The binder covers a stretch of beta strands and adjoining loops on a multiubiquitin domain-containing protein from Burkholderiales, a surface where aromatic and aliphatic side chains lie among charged ones. The binder is a nanobody of 115 residues, and numbering runs sequentially along each chain. All structures and effects described here are computed, the effects by comparing scores of predicted interfaces, and none is measured.

Target sequence: MSTQQPSQGAAEHRPPPHPHPVQYEIFVNGKPRKYHHEQISYEDVVRLAFPEGPFDILYTVAFANLHGHDGTLAPGQSTAVHNGMEFRVRKTNRS

Starting nanobody: QVQLVESGGALVQPGGSLRLSCAASGFTVSNNLMRWYRQAPGKEREWVAGMNAGGDLTSYEDSVKGRFTISRDDARNTVYLQMNSLKPEDTAVYYCNVFLDRSYWGQGTQVTVSS

Here is the predicted structure of the unmutated complex.
Amino acid sequence: MSTQQPSQGAAEHRPPPHPHPVQYEIFVNGKPRKYHHEQISYEDVVRLAFPEGPFDILYTVAFANLHGHDGTLAPGQSTAVHNGMEFRVRKTNRS
Amino acid sequence: QVQLVESGGALVQPGGSLRLSCAASGFTVSNNLMRWYRQAPGKEREWVAGMNAGGDLTSYEDSVKGRFTISRDDARNTVYLQMNSLKPEDTAVYYCNVFLDRSYWGQGTQVTVSS
Repeated sequence: MSTQQPSQGAAEHRPPPHPHPVQYEIFVNGKPRKYHHEQISYEDVVRLAFPEGPFDILYTVAFANLHGHDGTLAPGQSTAVHNGMEFRVRKTNRS
Repeated sequence: QVQLVESGGALVQPGGSLRLSCAASGFTVSNNLMRWYRQAPGKEREWVAGMNAGGDLTSYEDSVKGRFTISRDDARNTVYLQMNSLKPEDTAVYYCNVFLDRSYWGQGTQVTVSS
């Protein structure tokens, strides 16, 4: 009597939430990016701005929308994504 | 040194047109999110229009849609707000805005639409 192996995930049964619109155009430090998720984290933005790191230092992450409502992200925080959103990422001077 | 200088505000009659200019220095308008805001007496500053860094996406506050157009001239490093079909409700100080490491503002230009 054979038993099935537990543990392996099935193929994806539902894609990630479909963006509305299909995808977003955002800007990170002035460079255009396509983004497919409704939320973006501090960590995601930092990796877009500085793909090679370093990732063990603190960055400032600020954002603005076409419609206003500027804000910031701290490590572990996320924000909703909107078309035309601008992110500014800078290394802190504390190293 | 980031600087924004608005100009072109004037007294106009209802139904008139005006073009505001925002001359920028210390940064390049074509690489940045640029916005127009306005503040009427006794009211909070409100968003009017925005243009993304690429220049290919614009957005407008509902009350100005179809009447106002944001544009830019990259060679002159200048952003414009073309205002048509002006109404007394459009009377305000108009401010140019750029988002860099934070928001920067100009000193504003007064638009007055007399009824």

Each round makes one or more replacements in the baseline, the best design so far, which changes only when a variant outscores it.

What happens with Gly54→Met in CDR2 and Leu100→Phe in CDR3? The glycine only grazes target Phe27, and the leucine only grazes target Arg88. The pair is predicted to be harmless but no improvement, so the baseline stays. Met54 rests against the target's Phe27, while Phe100 remains as peripheral as the leucine. Both positions seem to have room for extra bulk.

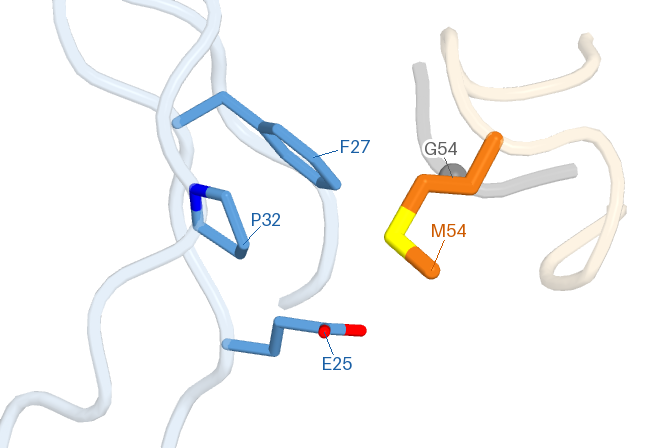
Gly54→Met near target Glu25, Phe27 and Pro32, with the old side chain in gray, the new one in orange and target residues in blue. In every panel, a dashed line is a polar contact in that particular model; the text follows the consensus of the predictions, so the two can differ.

How does the design respond to Arg35→Tyr in CDR1 with Leu100→Asn? The arginine forms a salt bridge with target Asp70, hydrogen-bonds to the backbone of Asn65 and lies against Leu66, while binder Leu100 is at the fringe. The variant is far inferior by the score and is dropped. It has no reliable modelled placement. Losing the arginine's charge and reach is the likelier cause, though the two replacements are not separated.

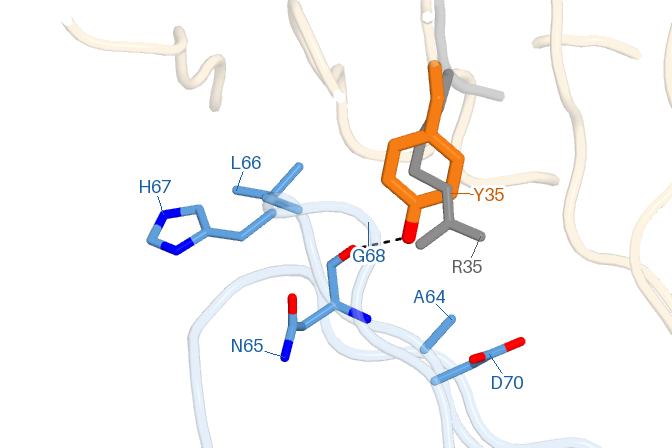
Arg35→Tyr beside target Asn65, Leu66 and Asp70.

What follows from Leu33→Lys in CDR1 and Leu57→Ile in CDR2? Leu33 sits against target Ala64, Asn65, Leu66 and Glu86, and Leu57 against target Leu66 and Asn83. Together the replacements are predicted to destabilize the complex severely, and neither is kept. The binding geometry becomes uncertain. A charge may be costly in the partly nonpolar site at binder position 33, but isoleucine's different branching could also contribute.

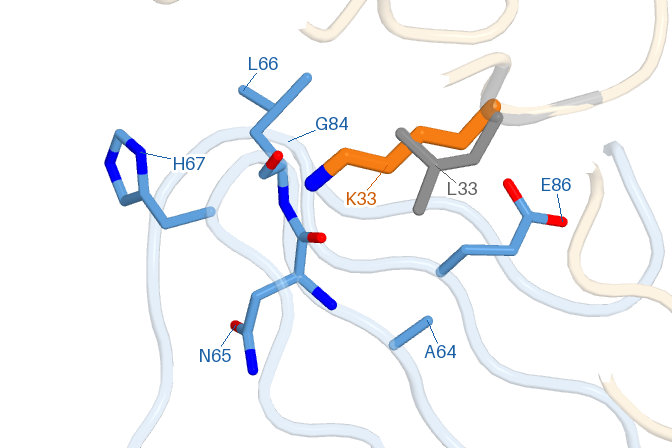
Leu33→Lys, with the variant laid onto the earlier design's pose, near target Ala64, Asn65, Leu66 and Glu86.

What do Ala53→Pro in CDR2 and Asp101→Trp in CDR3 do? The alanine touches target Phe27, and the aspartate forms a salt bridge with target Arg90. Predicted binding is about the same, leaving the baseline in place. Pro53 keeps the alanine's contact, and Trp101 lies along target Arg88, Val89 and Arg90. The ring's new contacts may make up for the lost salt bridge, although the proline's effect is mixed in.

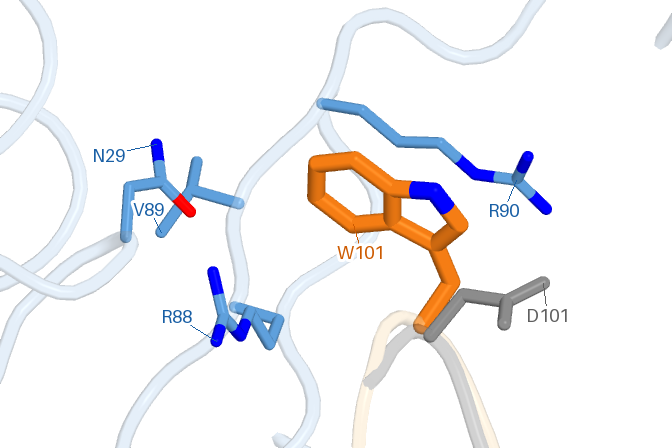
Asp101→Trp beside target Arg88, Val89 and Arg90.

How does Leu57→Phe fare alone? The leucine contacts target Leu66 and Asn83. This variant is predicted to bind more weakly and is set aside. The ring keeps target Asn83 but leaves Leu66 for Glu25 and Gly84. In this pose, it probably trades a good hydrophobic partner for more polar surroundings.

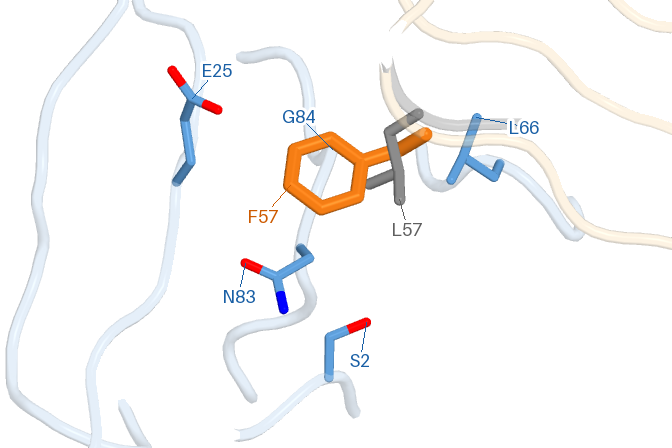
Leu57→Phe among target Glu25, Leu66, Asn83 and Gly84.

What is the effect of Leu100→Ile with Asp101→Phe? Leu100 skims target Arg88, and Asp101 pairs with target Arg90. The combination is predicted to stabilize the complex greatly, and both replacements enter the baseline. Ile100 stays marginal, while Phe101 spreads over target Arg88, Val89 and Arg90. Binder Phe99 also gains contact with target Asp70 and loses it with Glu86. Arginine offers a hydrocarbon stem and a flat end that suit an aromatic ring, so Phe101 plausibly supplies the gain, though it is not tested alone.

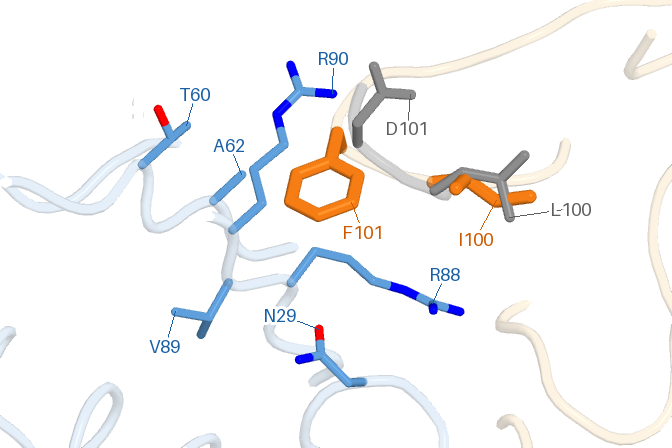
Asp101→Phe and Leu100→Ile near target Thr60, Ala62, Arg88, Val89 and Arg90.

What comes of Gly50→Gln in CDR2? The glycine makes only faint contact with target Leu66. The replacement is predicted to be helpful and is carried forward. Gln50 itself just brushes target Phe27 and Leu66, but the whole pose shifts. Binder Leu33 leaves target Ala64, Asn65 and Leu66 and meets Phe27. Binder Arg35 now hydrogen-bonds to the backbone of target Gly84, and framework Tyr37 to that of target Leu66. The benefit seems to come from reseating the nanobody more than from the glutamine's own contacts.

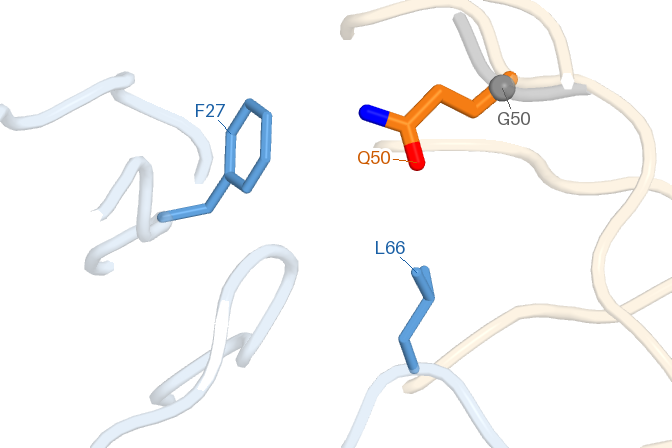
Gly50→Gln near target Phe27 and Leu66, with the old binder laid onto the new pose.

What does Leu57→Phe do in this pose? The leucine now rests on target Pro32. The score hardly moves, and leucine is retained. Phe57 contacts target Glu25 and Phe27, and binder Arg35 picks up target Leu66. The replacement that hurt earlier is neutral here, perhaps because the ring now finds an aromatic partner to offset the contact it gives up.

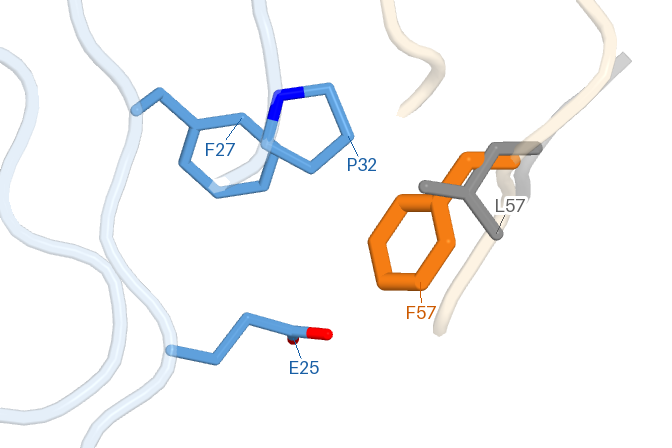
Leu57→Phe near target Glu25, Phe27 and Pro32.

What happens when CDR3 receives Phe99→Trp and Ser103→Leu? Phe99 nestles among target Ala62, Phe63, Ala64, Asp70, Glu86 and Arg88, with a backbone hydrogen bond to Arg88. Ser103 hydrogen-bonds to target Asp70. Much weaker binding is predicted, so the baseline holds. Trp99 keeps most of the site, but Leu103 touches only target Gly68, and binder Phe101 loses target Thr60 and Val89. The larger ring may displace the loop, and leucine's side chain cannot hydrogen-bond to the aspartate. Either could explain the loss.

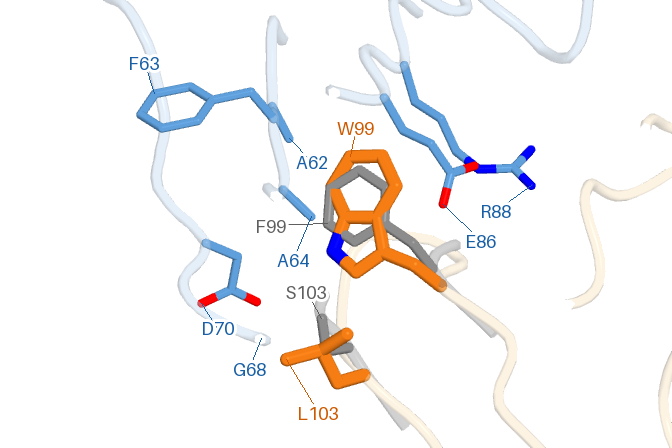
Phe99→Trp and Ser103→Leu near target Ala62, Phe63, Ala64, Gly68, Asp70 and Arg88.

How do Leu33→Ile and Phe101→Asp compare with the baseline? Leu33 touches target Phe27 and Glu86, and Phe101 covers target Thr60, Arg88, Val89 and Arg90. The variant is inferior by the score and is not kept. Ile33 has the same partners as the leucine, whereas Asp101 merely grazes target Ala62 and does not recover its salt bridge. Binder Leu57 also loses target Pro32. The missing ring is the more likely cause.

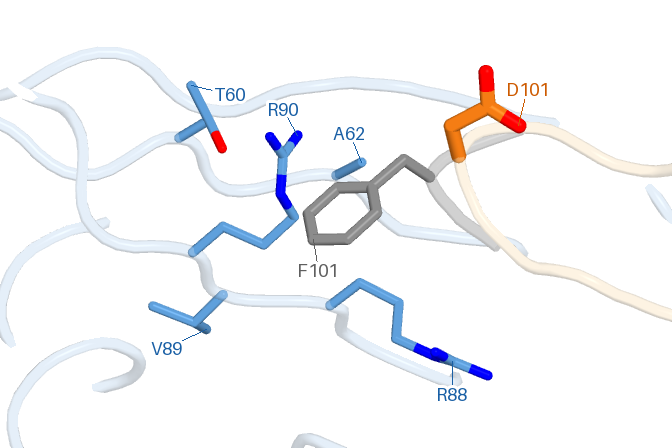
Phe101→Asp near target Thr60, Ala62, Arg88, Val89 and Arg90.

What results from Phe99→Tyr with Phe101→Tyr? The first phenylalanine occupies the site around target Ala62 and Ala64, and the second covers the neighboring Arg88 to Arg90 stretch. The pair is predicted to be very harmful and is discarded. No dependable arrangement of the complex emerges. Each tyrosine adds only a hydroxyl, so at least one site may lack the room or a hydrogen-bonding partner for it.

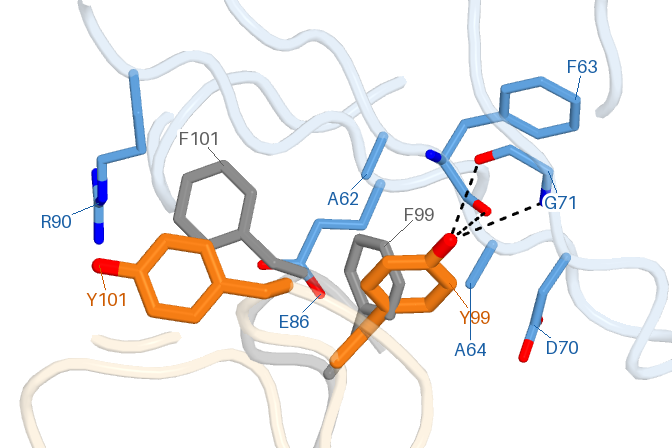
Phe99→Tyr and Phe101→Tyr near target Ala62, Phe63, Ala64, Asp70, Glu86 and Arg90.

Where do Arg35→Gln and Phe99→Leu lead? Arg35 hydrogen-bonds to the backbone of target Gly84, and Phe99 lies across target Ala62 to Ala64, Glu86 and Arg88. This combination is predicted to destabilize the complex sharply, and the baseline is unchanged. The nanobody's position is again unresolved. Glutamine is shorter than arginine and uncharged, and leucine lacks a flat ring, so two anchors may weaken at once.

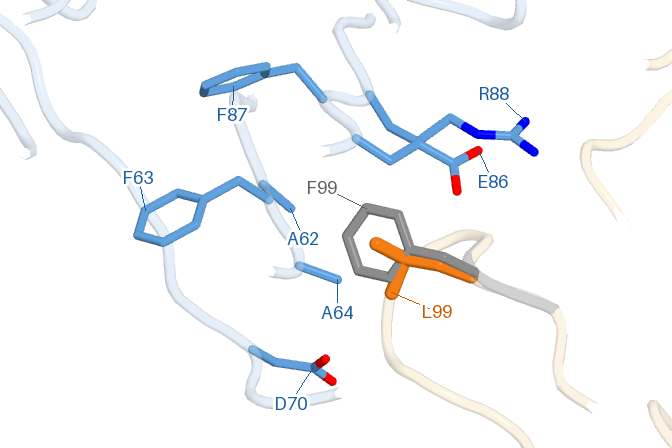
Phe99→Leu, with the variant laid onto the earlier design's pose, near target Ala62, Phe63, Ala64, Glu86 and Arg88.

What about Asn52→Ser in CDR2 with Ser103→Lys? Asn52 has no lasting contact with the target, while Ser103 hydrogen-bonds to target Asp70. The variant is predicted to bind more tightly and becomes the baseline. Lys103 forms a salt bridge with target Asp70 and a hydrogen bond to the backbone of Asn65. Ser52 settles against target Phe27 and Pro32, and its neighbor Ala53 gains a backbone-to-backbone hydrogen bond with target Gly30 and contact with Lys31. A complementary charge and a closer-fitting CDR2 could both contribute.

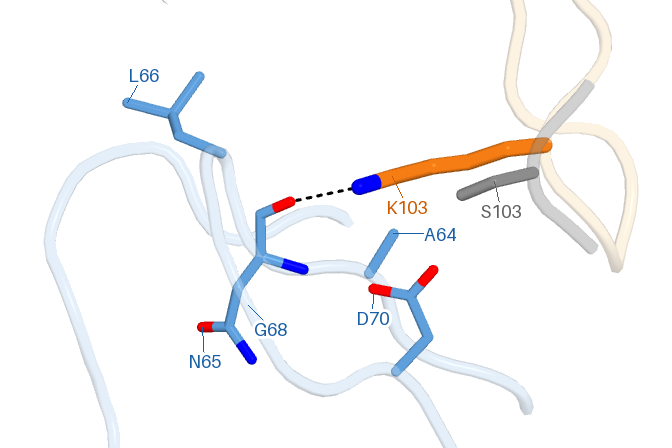
Ser103→Lys beside target Asn65, Leu66 and Asp70.

How does Ser52→Asp affect the design? The serine lies against target Phe27 and Pro32. The change is predicted to be harmless, without gain, and serine stays. Asp52 keeps both contacts, while binder Ala53 loses target Lys31. The site appears to accept another small side chain, but the charge finds no partner.

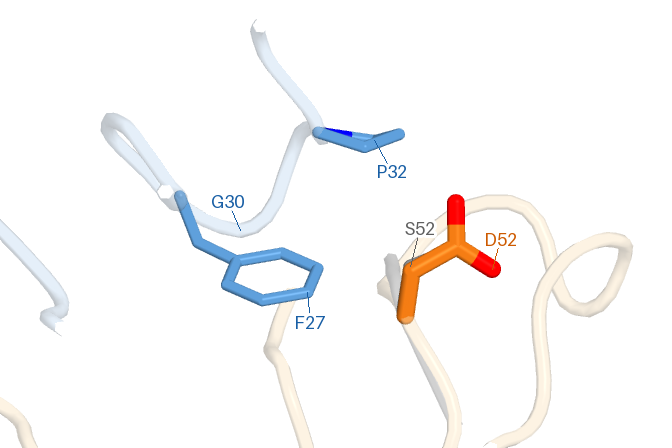
Ser52→Asp near target Phe27, Gly30 and Pro32.

What does Phe99→Arg do by itself? The phenylalanine contacts target Ala62, Phe63, Ala64, Glu86 and Arg88. By the score the variant is far inferior, and it is rejected. It cannot be placed on the target with any certainty. Although target Glu86 offers an opposite charge, a flexible cation probably fits poorly against two alanines and beside Arg88. Here the loss traces to position 99 alone.

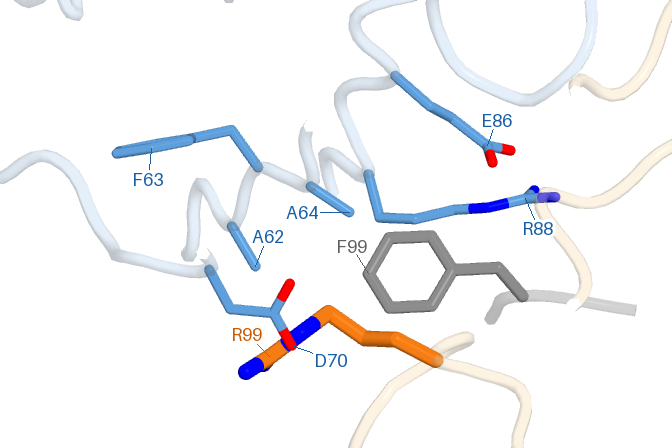
Phe99→Arg among target Ala62, Phe63, Ala64, Glu86 and Arg88.

What is the result of Ser59→Arg in CDR2? The serine only just reaches target Glu25. Predicted binding is essentially unchanged, so the replacement is not adopted. Arg59 forms a salt bridge with that glutamate, and binder Ala53 loses target Lys31. An ion pair at the rim may earn little, because water already satisfies both charges.

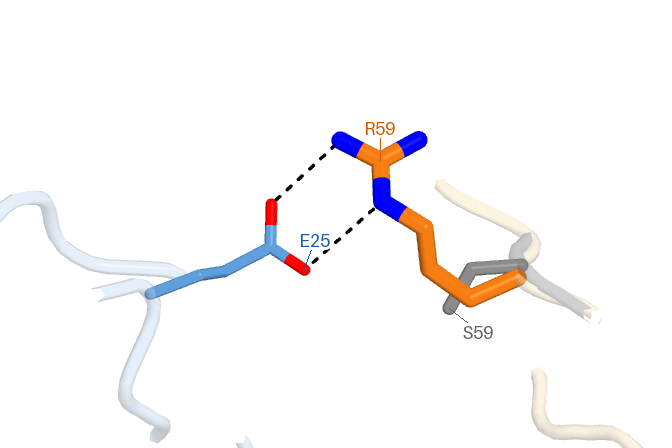
Ser59→Arg beside target Glu25.

How does the design handle Phe99→Leu with Phe101→Ile? Phe99 fills the site by target Ala62 to Ala64 and bonds through its backbone to Arg88, while Phe101 spans target Thr60 and Arg88 to Arg90. The variant is predicted to bind far more weakly and is dropped. Leu99 keeps the phenylalanine's neighbors and adds target Phe87, but loses the hydrogen bond. Ile101 makes only glancing contact with target Ala62 and Arg90. Hydrophobicity alone appears not to replace the shape of the rings.

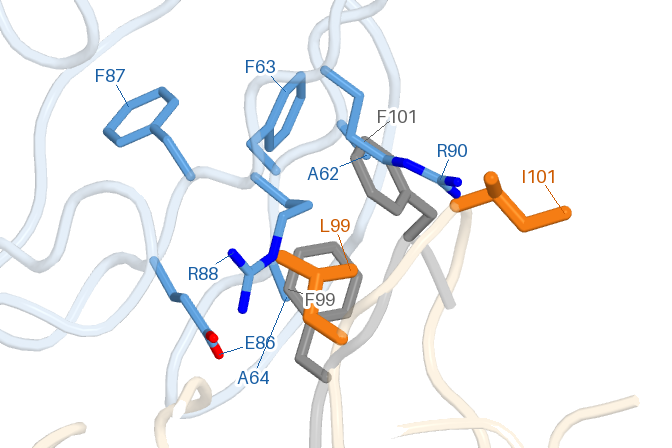
Phe99→Leu and Phe101→Ile near target Ala62, Phe63, Ala64, Phe87, Arg88 and Arg90.

And what follows from Phe99→Leu with Phe101→Trp? The two phenylalanines start from those same sites, both touching target Arg88. These replacements are predicted to be strongly harmful, and the baseline stands. Leu99 again lacks the backbone hydrogen bond, Trp101 reaches only target Arg90, and binder Ser52 loses target Pro32. Tryptophan at 101 was tolerated earlier alongside Phe99, which casts suspicion on the leucine, although that comparison involved a different baseline and pose.

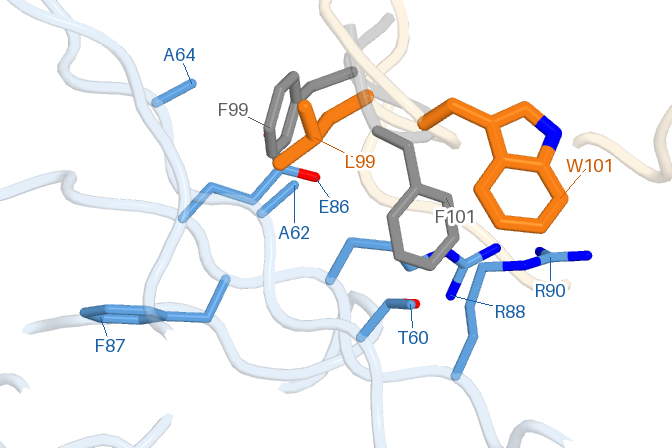
Phe99→Leu and Phe101→Trp near target Thr60, Ala62, Ala64, Arg88 and Arg90.

The best design overall carries Gly50→Gln, Asn52→Ser, Leu100→Ile, Asp101→Phe and Ser103→Lys. It is far superior to the starting nanobody by the score, and its interface is predicted with confidence.

Final nanobody: QVQLVESGGALVQPGGSLRLSCAASGFTVSNNLMRWYRQAPGKEREWVAQMSAGGDLTSYEDSVKGRFTISRDDARNTVYLQMNSLKPEDTAVYYCNVFIFRKYWGQGTQVTVSS

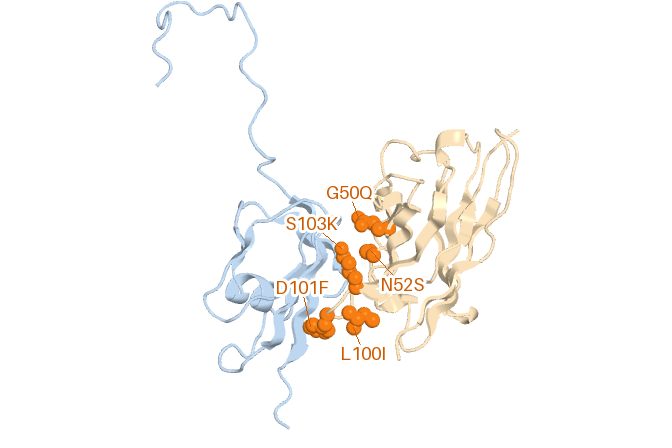
The whole final complex, with the target in pale blue, the binder in pale orange and the side chains that differ from the start as orange spheres.

For this target, the predictions favor two phenylalanines in CDR3: one at 99 against target Ala62 to Ala64, Glu86 and Arg88, and one at 101 across target Thr60 and Arg88 to Arg90. They also favor a polar side chain at binder position 103 facing target Asp70, with lysine in the best design. Binder Arg35 is worth preserving, as it ends up bonded to the target's Gly84 backbone and Glu86, while framework Tyr37 and Trp47 hold target Leu66. Around target Phe27 and Pro32, the favored binder has leucines at 33 and 57, a small residue at 52 and the glutamine at 50 that shifts the pose.

The predictions argue most strongly against replacing binder Phe99, since every variant that does so fares far worse, though only arginine is tested alone. With less certainty, because the replacements come in pairs, they discourage lysine at binder position 33, loss of Arg35, leucine at 103, and aspartate, isoleucine or tyrosine at 101. Extra bulk at binder positions 54 and 100, or a new charge at 52 or 59, brings no predicted benefit.